Designing a minibinder for RimI

The target is ribosomal protein S18 acetylase RimI, from Actinomycetes.

Target sequence: MDSLGRPDTFTIRRAASVAEVAAAEYLFDGPVRAEWAERFLTAGGHHLFLAYDDGEPTPVGFVSGVETTHPDKGTEMLLYELAVAEPYRRRGLGRALVRRLDALARERGCYGMWVLIDTGNDVALATYRSAGGKDDGSCSVVTWDFT

Starting binder sequence: VSEEEARDFRENPEAYGQELILLYVQAHARLRARGASPEEMRRLAAAFDRLWAVTRSGEDPAEVFRLREEFIEEFVER

Co-folded model of the target and the binder:
């Protein structure tokens, strides 16, 4: 929500502590788990960027990504998840978050970045296109369930 | 801290970490809802970071329980 008519100015920072991850819990699909948060922050190659409205201590959006390295291709960035709190949607925050991960991917020498989107999610597709993404079509997903 | 508490802490490190995250999320939501200042929110985060570090190190159960009680008194029960 732009509660005071202020310009759309957001601060986007990489999360570096469990406190920062936990403050974003309401933006995730489920609860933060201690062992997973710790592993995420220490494993290397996993990134979480949090967006803050000016003066607000609670993040209002995030993007996450993971680097994968292939012996014959180099390193790529998988954009894993993007979320913006409902009051902050349609204000360019989604695009800004994607661009921040794009910048990190380039800085780290990734040859590219990609994201999976559910078929028919036109809002997400528009956001990624506005940040320079190109729609490369569909693929099959094959899964194994070990739970 | 009693010997039983110290043993429980050493035997259940993930449970203690998980409980601490729950306490932090609850405190953060409560302070946010009542309009706590950015300074108070930073103080909450710093207190959590200290308690998190000693909890995950596993080295000093007495300090963990002391800091946990201080955290609860200041940010959860207040």
């Amino acid at each position: 929500m732009d509660s005071l008519g202020r310009p759309d100015t957001f601060t986007i920072r990489r999360a570096a502590s469990v406190a920062e991850v936990a403050a974003a819990e309401y933006l995730f699909d489920g609860p933060v788990r201690a062992e997973w948060a710790e592993r995420f922050l220490t494993a290397g190659g996993h990134h979480l960027f949090l967006a803050y409205d000016d003066g607000e201590p609670t993040p209002v959006g995030f993007v996450s990504g993971v680097e994968t390295t292939h012996p014959d291709k180099g390193t790529e960035m998988l954009l894993y998840e993007l979320a913006v709190a409902e009051p902050y949607r349609r204000r360019g925050l989604g695009r800004a978050l994607v661009r921040r991960l794009d910048a990190l991917a380039r800085e780290r020498g990734c040859y590219g970045m990609w994201v999976l989107i559910d078929t028919g999610n036109d809002v997400a597709l528009a956001t990624y296109r506005s940040a320079g993404g190109k729609d490369d079509g569909s693929c099959s997903v094959v899964t194994w369930d070990f739970t | 801290v009693s010997e039983e508490e110290a043993r429980d802490f050493r035997e259940n490190p993930e449970a203690y970490g998980q409980e601490l995250i729950l306490l932090y999320v609850q405190a953060h939501a409560r302070l946010r809802a009542r309009g706590a200042s950015p300074e108070e929110m930073r103080r909450l985060a710093a207190a959590f970071d200290r308690l998190w570090a000693v909890t995950r190190s596993g080295e000093d159960p007495a300090e963990v329980f002391r800091l946990r009680e201080e955290f609860i008194e200041e940010f959860v029960e207040r």

Every structure and every change in binding described here is a computed prediction, not a measurement.

1. Judge the variant with binder mutations H28Q and W52K: does predicted binding to the target drop? Yes, it drops far below that of the starting design, which remains the incumbent, or best design so far. Before the change, the binder's His28, in helix 1, rests against target Ala23 and Thr58, while Trp52, in helix 2, covers target Val18 and Ala34. The variant cannot be placed reliably, so its contacts are unknown. A charged lysine seems a poor cover for those nonpolar residues, though either mutation could be responsible.

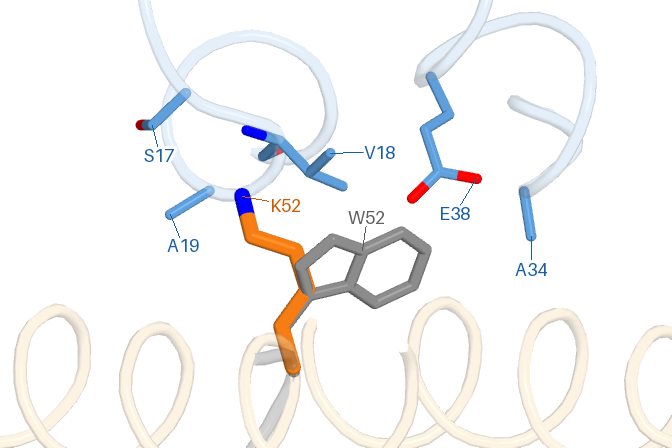
W52K near target Val18, Ala34 and Glu38, overlaid on the incumbent's pose, with the old side chain gray, the new one orange and target residues blue. The close-ups each come from a single predicted structure, whose polar contacts are dashed; the text goes by what most predictions agree on, which may be fewer bonds.

2. Does G17L do anything to binding at all? Yes, it strengthens predicted binding, and this variant becomes the incumbent. Gly17, in the binder's first helix, only grazes target Ala34, and leucine grazes both Ala34 and Glu38. Binder Glu14 no longer sits by the like-charged target Glu35, but binder Arg32 loses its salt bridge to target Glu56 and its hydrogen bond to Thr58. These contacts do not clearly explain the gain. Leucine favors a helix more than glycine does, so it may steady this part of the binder.

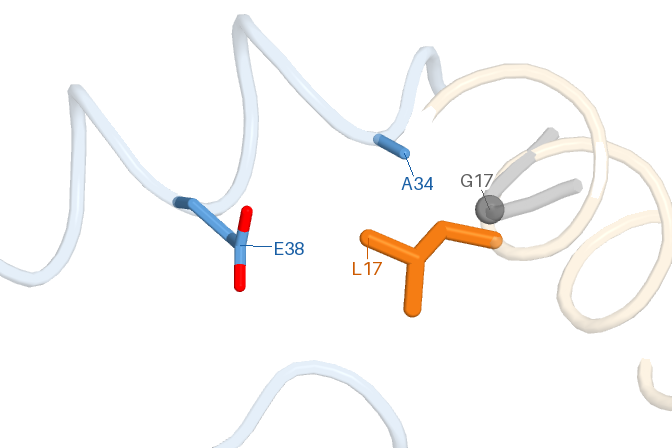
G17L beside target Ala34 and Glu38.

3. In which direction do I21L and F48M push predicted binding? Steeply downward. Binder Ile21, in helix 1, touches target Val18, Val32 and Ala34, and Phe48, in helix 2, touches Val18 and Ala19. Both replacements let go of Val18 while keeping the other partners. Some new contacts form, including a hydrogen bond from binder Tyr24 to the target's Ala19 backbone, but binder Gln18 loses its bond to the Val32 backbone and helix 1 loses some packing against Ala22 and Ala23. Both mutations preserve nonpolar character, which suggests that shape also matters here.

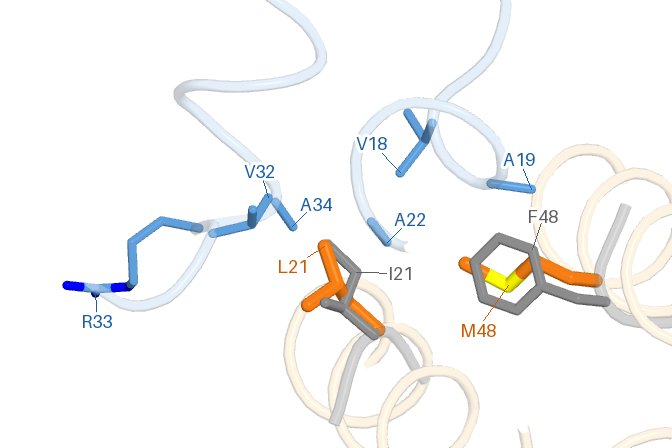
I21L and F48M among target Val18, Ala19, Ala22, Val32, Arg33 and Ala34.

4. Up, down, or flat: predicted binding after P38T and F48Y? Down, by a wide margin. In the incumbent, binder Pro38 in helix 2 merely brushes target Gly55, whereas Phe48 sits against Val18 and Ala19. No dependable model of the new complex emerges. Tyrosine adds a hydroxyl that may find no partner on this nonpolar patch, but replacing the proline could also disturb the start of the helix.

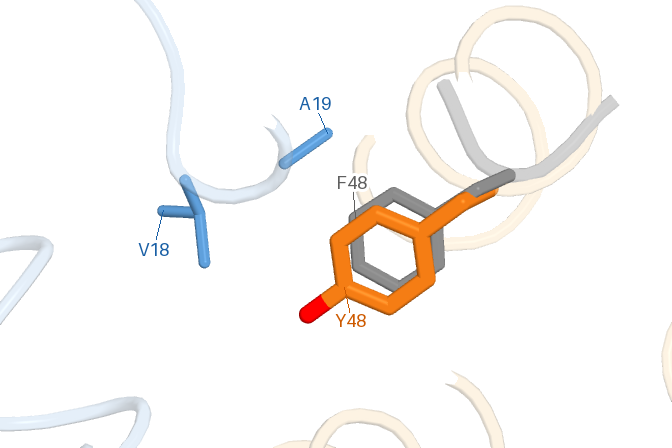
F48Y next to target Val18 and Ala19.

5. Does Y24A sacrifice binding strength? Yes, predicted strength is sacrificed. The binder's Tyr24 spreads from helix 1 across target Ala19, Ala22 and Ala23, while alanine only just reaches Ala22. Binder Arg32 gains contact with target Tyr26, but binder Ile21 parts from target Val18, Val25 parts from Ala22, and His28 loses the hydrogen bond it makes to Thr58 in the incumbent. Since the target's alanines offer so little bulk, the binder probably has to supply a broad side chain to fill the space.

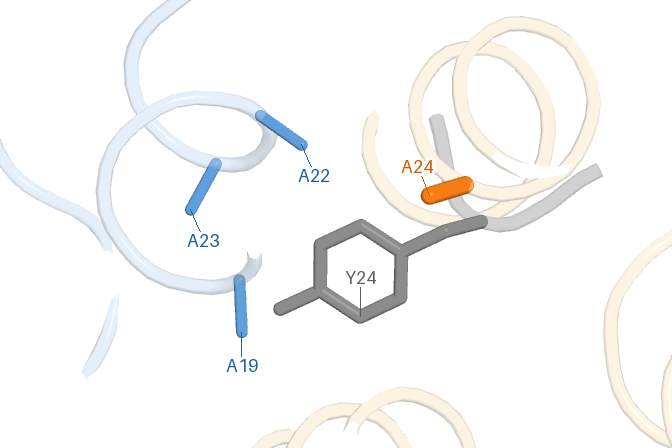
Y24A facing target Ala19, Ala22 and Ala23.

6. Would E14L and V25A help or hurt the interaction with the target? They are predicted to hurt it badly, and the variant has no convincing bound position. Both sites are in the binder's first helix. In the incumbent, Glu14 lies near target Glu38, so removing its negative charge looks harmless or even useful. Val25 fits against target Ala22 and Glu25, and alanine could leave a gap there. That lost packing is the more obvious suspect, although the mutations are not tested separately.

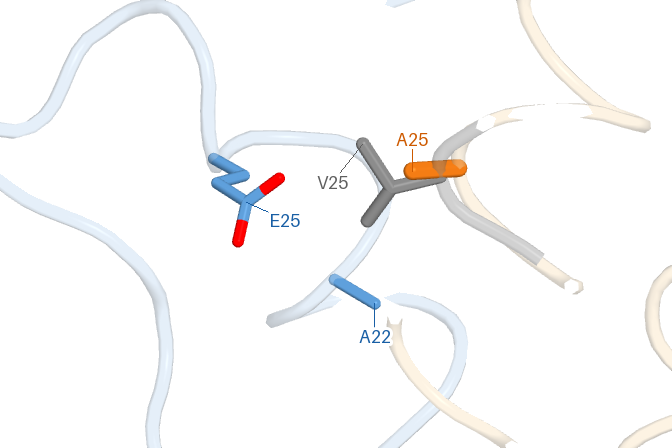
V25A opposite target Ala22 and Glu25.

7. Judge the Y24Q and F48W variant: does modelled binding drop? Yes, it drops sharply, leaving no trustworthy arrangement to inspect. The incumbent's Tyr24 and Phe48 converge on target Ala19 from different helices, with Tyr24 also covering Ala22 and Ala23 and Phe48 covering Val18. Glutamine replaces one broad ring with a narrow polar chain, and tryptophan enlarges the other. The result may be too little cover at one site, crowding at the other, or both.

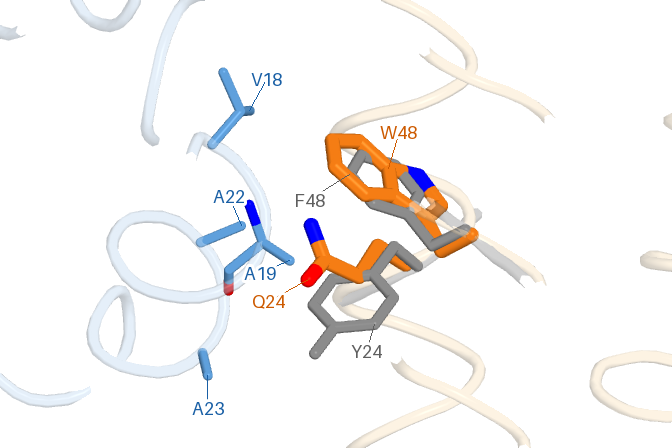
Y24Q and F48W overlaid on the incumbent's pose, with target Val18, Ala19, Ala22 and Ala23.

8. Do Q18F and F48W do anything to binding at all? Yes, they greatly weaken it in the prediction, and where the binder would sit becomes uncertain. Binder Gln18, in helix 1, hydrogen-bonds to the backbone of target Val32 and Ala34 and leans on Arg33. A phenylalanine side chain cannot make those bonds, so it could leave the target's backbone groups covered but unpaired. Tryptophan may again be too large where Phe48 meets target Val18 and Ala19, so the loss cannot be assigned to Q18F alone.

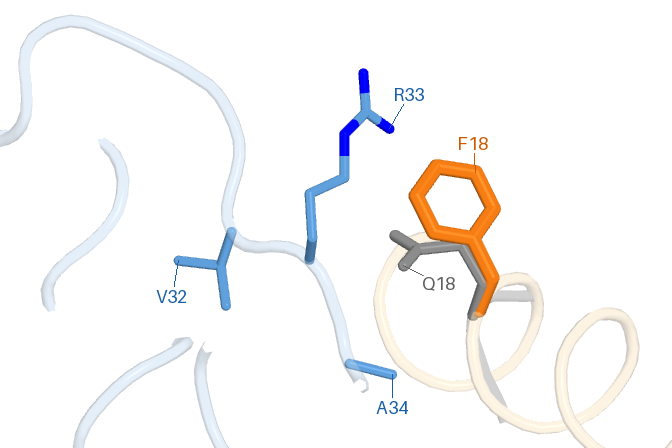
Q18F overlaid on the incumbent's pose, with target Val32, Arg33 and Ala34.

9. In which direction do Y24D and H28Y push predicted binding? Far downward, with no reliable picture of the complex. Aspartate puts a short, charged group where binder Tyr24 covered target Ala19, Ala22 and Ala23, and burying a charge against alanines is usually costly. A turn further along the helix, binder His28 touches and hydrogen-bonds to target Thr58. The longer tyrosine may be unable to reproduce that geometry.

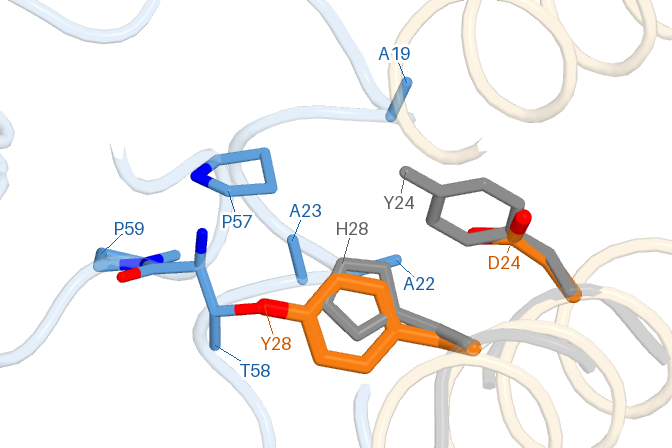
Y24D and H28Y overlaid on the incumbent's pose, with target Ala19, Ala22, Ala23, Pro57, Thr58 and Pro59.

10. Up, down, or flat: predicted binding after R32Q and M41L? About flat, so the incumbent stays. Binder Gln32, in helix 1, keeps the arginine's contact with target Thr58 and adds a hydrogen bond to it. Leu41, in helix 2, rests on target Pro57 as methionine did. Binder Pro38 now also meets Pro57, and binder Arg42 bonds to the target's Gly55 backbone. The extra contacts bring no clear benefit, which suggests that this edge of the interface accepts some variety.

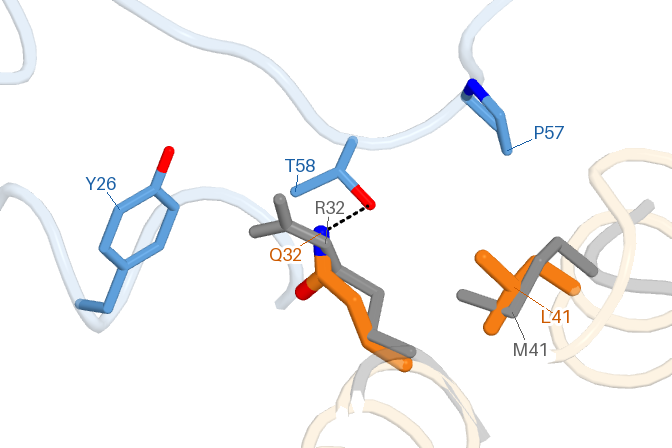
R32Q and M41L near target Tyr26, Pro57 and Thr58.

11. Do I21V and R32K sacrifice binding strength? No, predicted strength improves, and both mutations pass into the new incumbent. Binder Val21 keeps target Val32 and Ala34 but gives up Val18. Leucine at this position also gave up Val18, so that lost contact alone is unlikely to explain variant 3. Binder Lys32 stays against target Thr58 and forms a salt bridge with Glu56, which the incumbent's arginine lacked. The gain could come from that charge pair, from the fit of a smaller side chain that retains isoleucine's branching near the backbone, or from both.

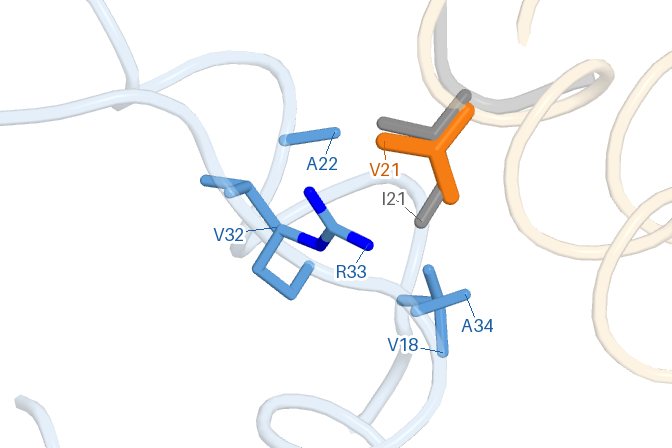
I21V among target Val18, Ala22, Val32, Arg33 and Ala34.

12. Would Q18K and V25I help or hurt the interaction? They hurt it severely in the model, which cannot settle on a placement. The incumbent's Gln18 hydrogen-bonds to target Arg33 as well as to the Val32 and Ala34 backbone. Its amide can both donate and accept hydrogen bonds, whereas lysine only donates and brings a positive charge toward the arginine. Isoleucine, meanwhile, adds bulk where binder Val25 already meets target Ala22 and Glu25. Either could spoil the fit.

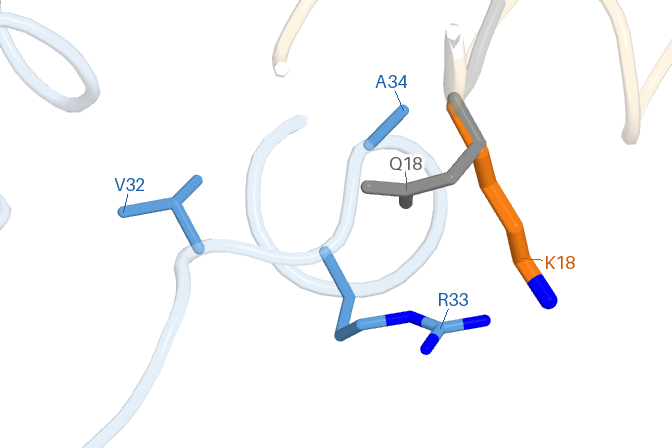
Q18K overlaid on the incumbent's pose, with target Val32, Arg33 and Ala34.

13. Judge the V25L and D49I variant: does predicted binding drop? Yes, it drops a long way, and the new contacts cannot be determined. Leucine reaches further than binder Val25 and may crowd target Ala22 and Glu25. Binder Asp49, in helix 2, lies only loosely against target Ser17 and Ala19, and isoleucine removes a polar group that could pair with the serine. Smaller and larger replacements for Val25 have both accompanied heavy losses, hinting at a snug site, though always alongside another mutation.

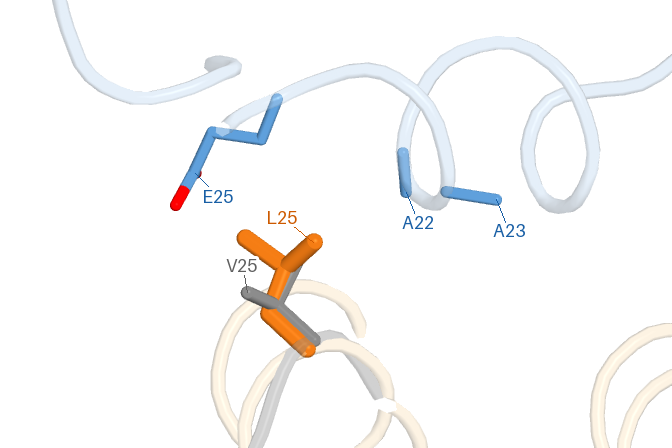
V25L overlaid on the incumbent's pose, with target Ala22, Ala23 and Glu25.

14. Do H28Q and F48Y do anything to binding at all? Yes, they are computed to weaken it greatly, with no credible bound structure. Glutamine can form hydrogen bonds, but it lacks the compact ring that binder His28 sets against target Thr58. Tyrosine again brings a hydroxyl to the site where binder Phe48 meets target Val18 and Ala19. Each mutation has already appeared in another much weaker variant, which casts suspicion on both without isolating either.

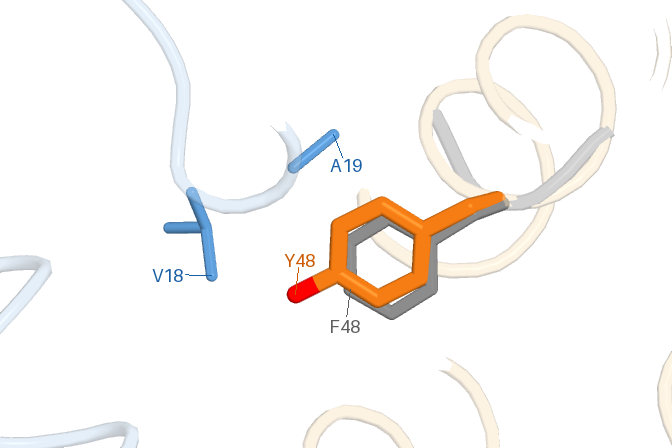
F48Y alongside target Val18 and Ala19.

15. In which direction do E14Q and Q18L push predicted binding? Strongly downward, and the binder's position is left unresolved. Binder Glu14 makes only glancing contact with target Glu35, so neutralizing it seems a mild change. Leucine is close to Gln18 in size but cannot supply its hydrogen bonds to target Val32, Arg33 and Ala34. Together with the phenylalanine and lysine variants, this suggests that the amide itself matters.

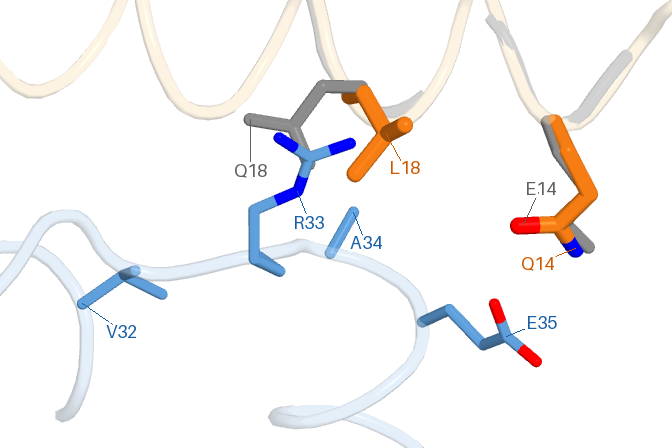
E14Q and Q18L overlaid on the incumbent's pose, with target Val32, Arg33, Ala34 and Glu35.

16. Up, down, or flat: predicted binding after P13R and W52F? Up, and this variant takes over as the incumbent. Neither proline nor arginine at binder position 13, in helix 1, makes lasting contact with the target, so any effect there is probably indirect. Binder Phe52 keeps the tryptophan's contacts with target Val18 and Ala34 and adds Glu38. Hydrogen bonds appear from binder Tyr24 to the target's Ala19 backbone and from binder Asp49 to Ser17, although binder Glu14 again approaches the like-charged Glu35. The smaller ring may let the helices seat more closely, but the credit belongs to the pair.

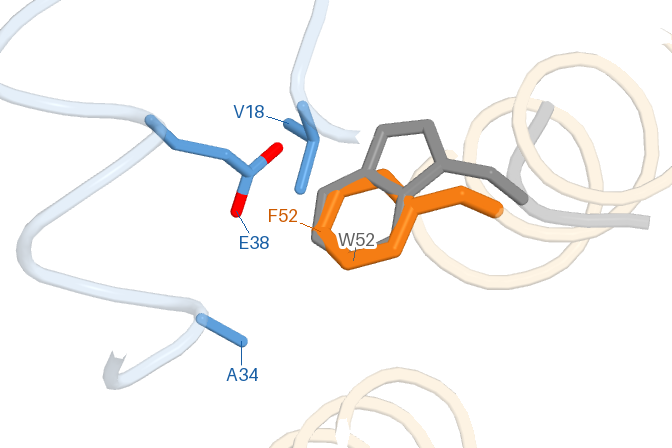
W52F beside target Val18, Ala34 and Glu38.

Variant 16 is the best design overall, carrying P13R, G17L, I21V, R32K and W52F. It is predicted to bind far better than the starting design, and its interface is modelled with confidence.

Final binder sequence: VSEEEARDFRENREAYLQELVLLYVQAHARLKARGASPEEMRRLAAAFDRLFAVTRSGEDPAEVFRLREEFIEEFVER

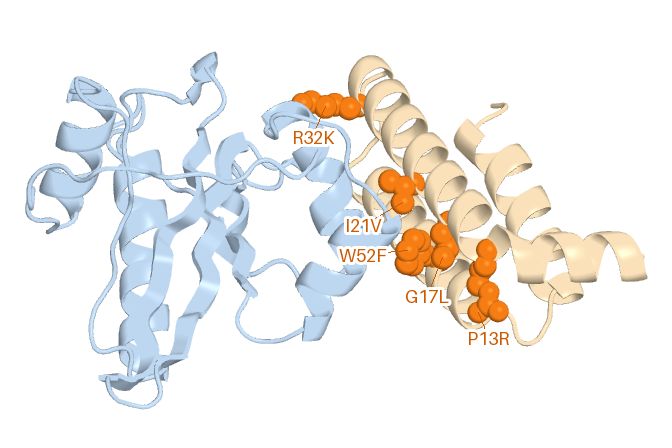
The whole final complex, with the target pale blue, the binder pale orange and the side chains that differ from the start as orange spheres.

What does this target want from a binder? The predictions favor closely fitted cover for its small nonpolar residues. That means binder phenylalanines at 48, over target Val18 and Ala19, and at 52, over Val18 and Ala34. It also means a broad tyrosine at 24, over Ala19 and Ala22, and compact valines at 21, against Val32 and Ala34, and at 25, against Ala22 and Glu25. Leucine is favored over glycine at binder position 17, despite making little contact.

Around that core, the predictions favor polar partners: binder Gln18 for target Arg33 and the neighboring backbone, His28 for Thr58, Asp49 for Ser17 and the Ala19 backbone, and Arg56 for a salt bridge to Glu38. Binder positions 32 and 41 appear more forgiving, and Lys32 rests on Thr58 in the final model without its earlier salt bridge.

The predictions argue against shrinking Tyr24, putting charges on the nonpolar patch, removing the Gln18 amide, and replacing Val25, His28 or Phe48 even with similar residues. Only the first of these rests on a lone mutation, and the others are inferred from paired changes.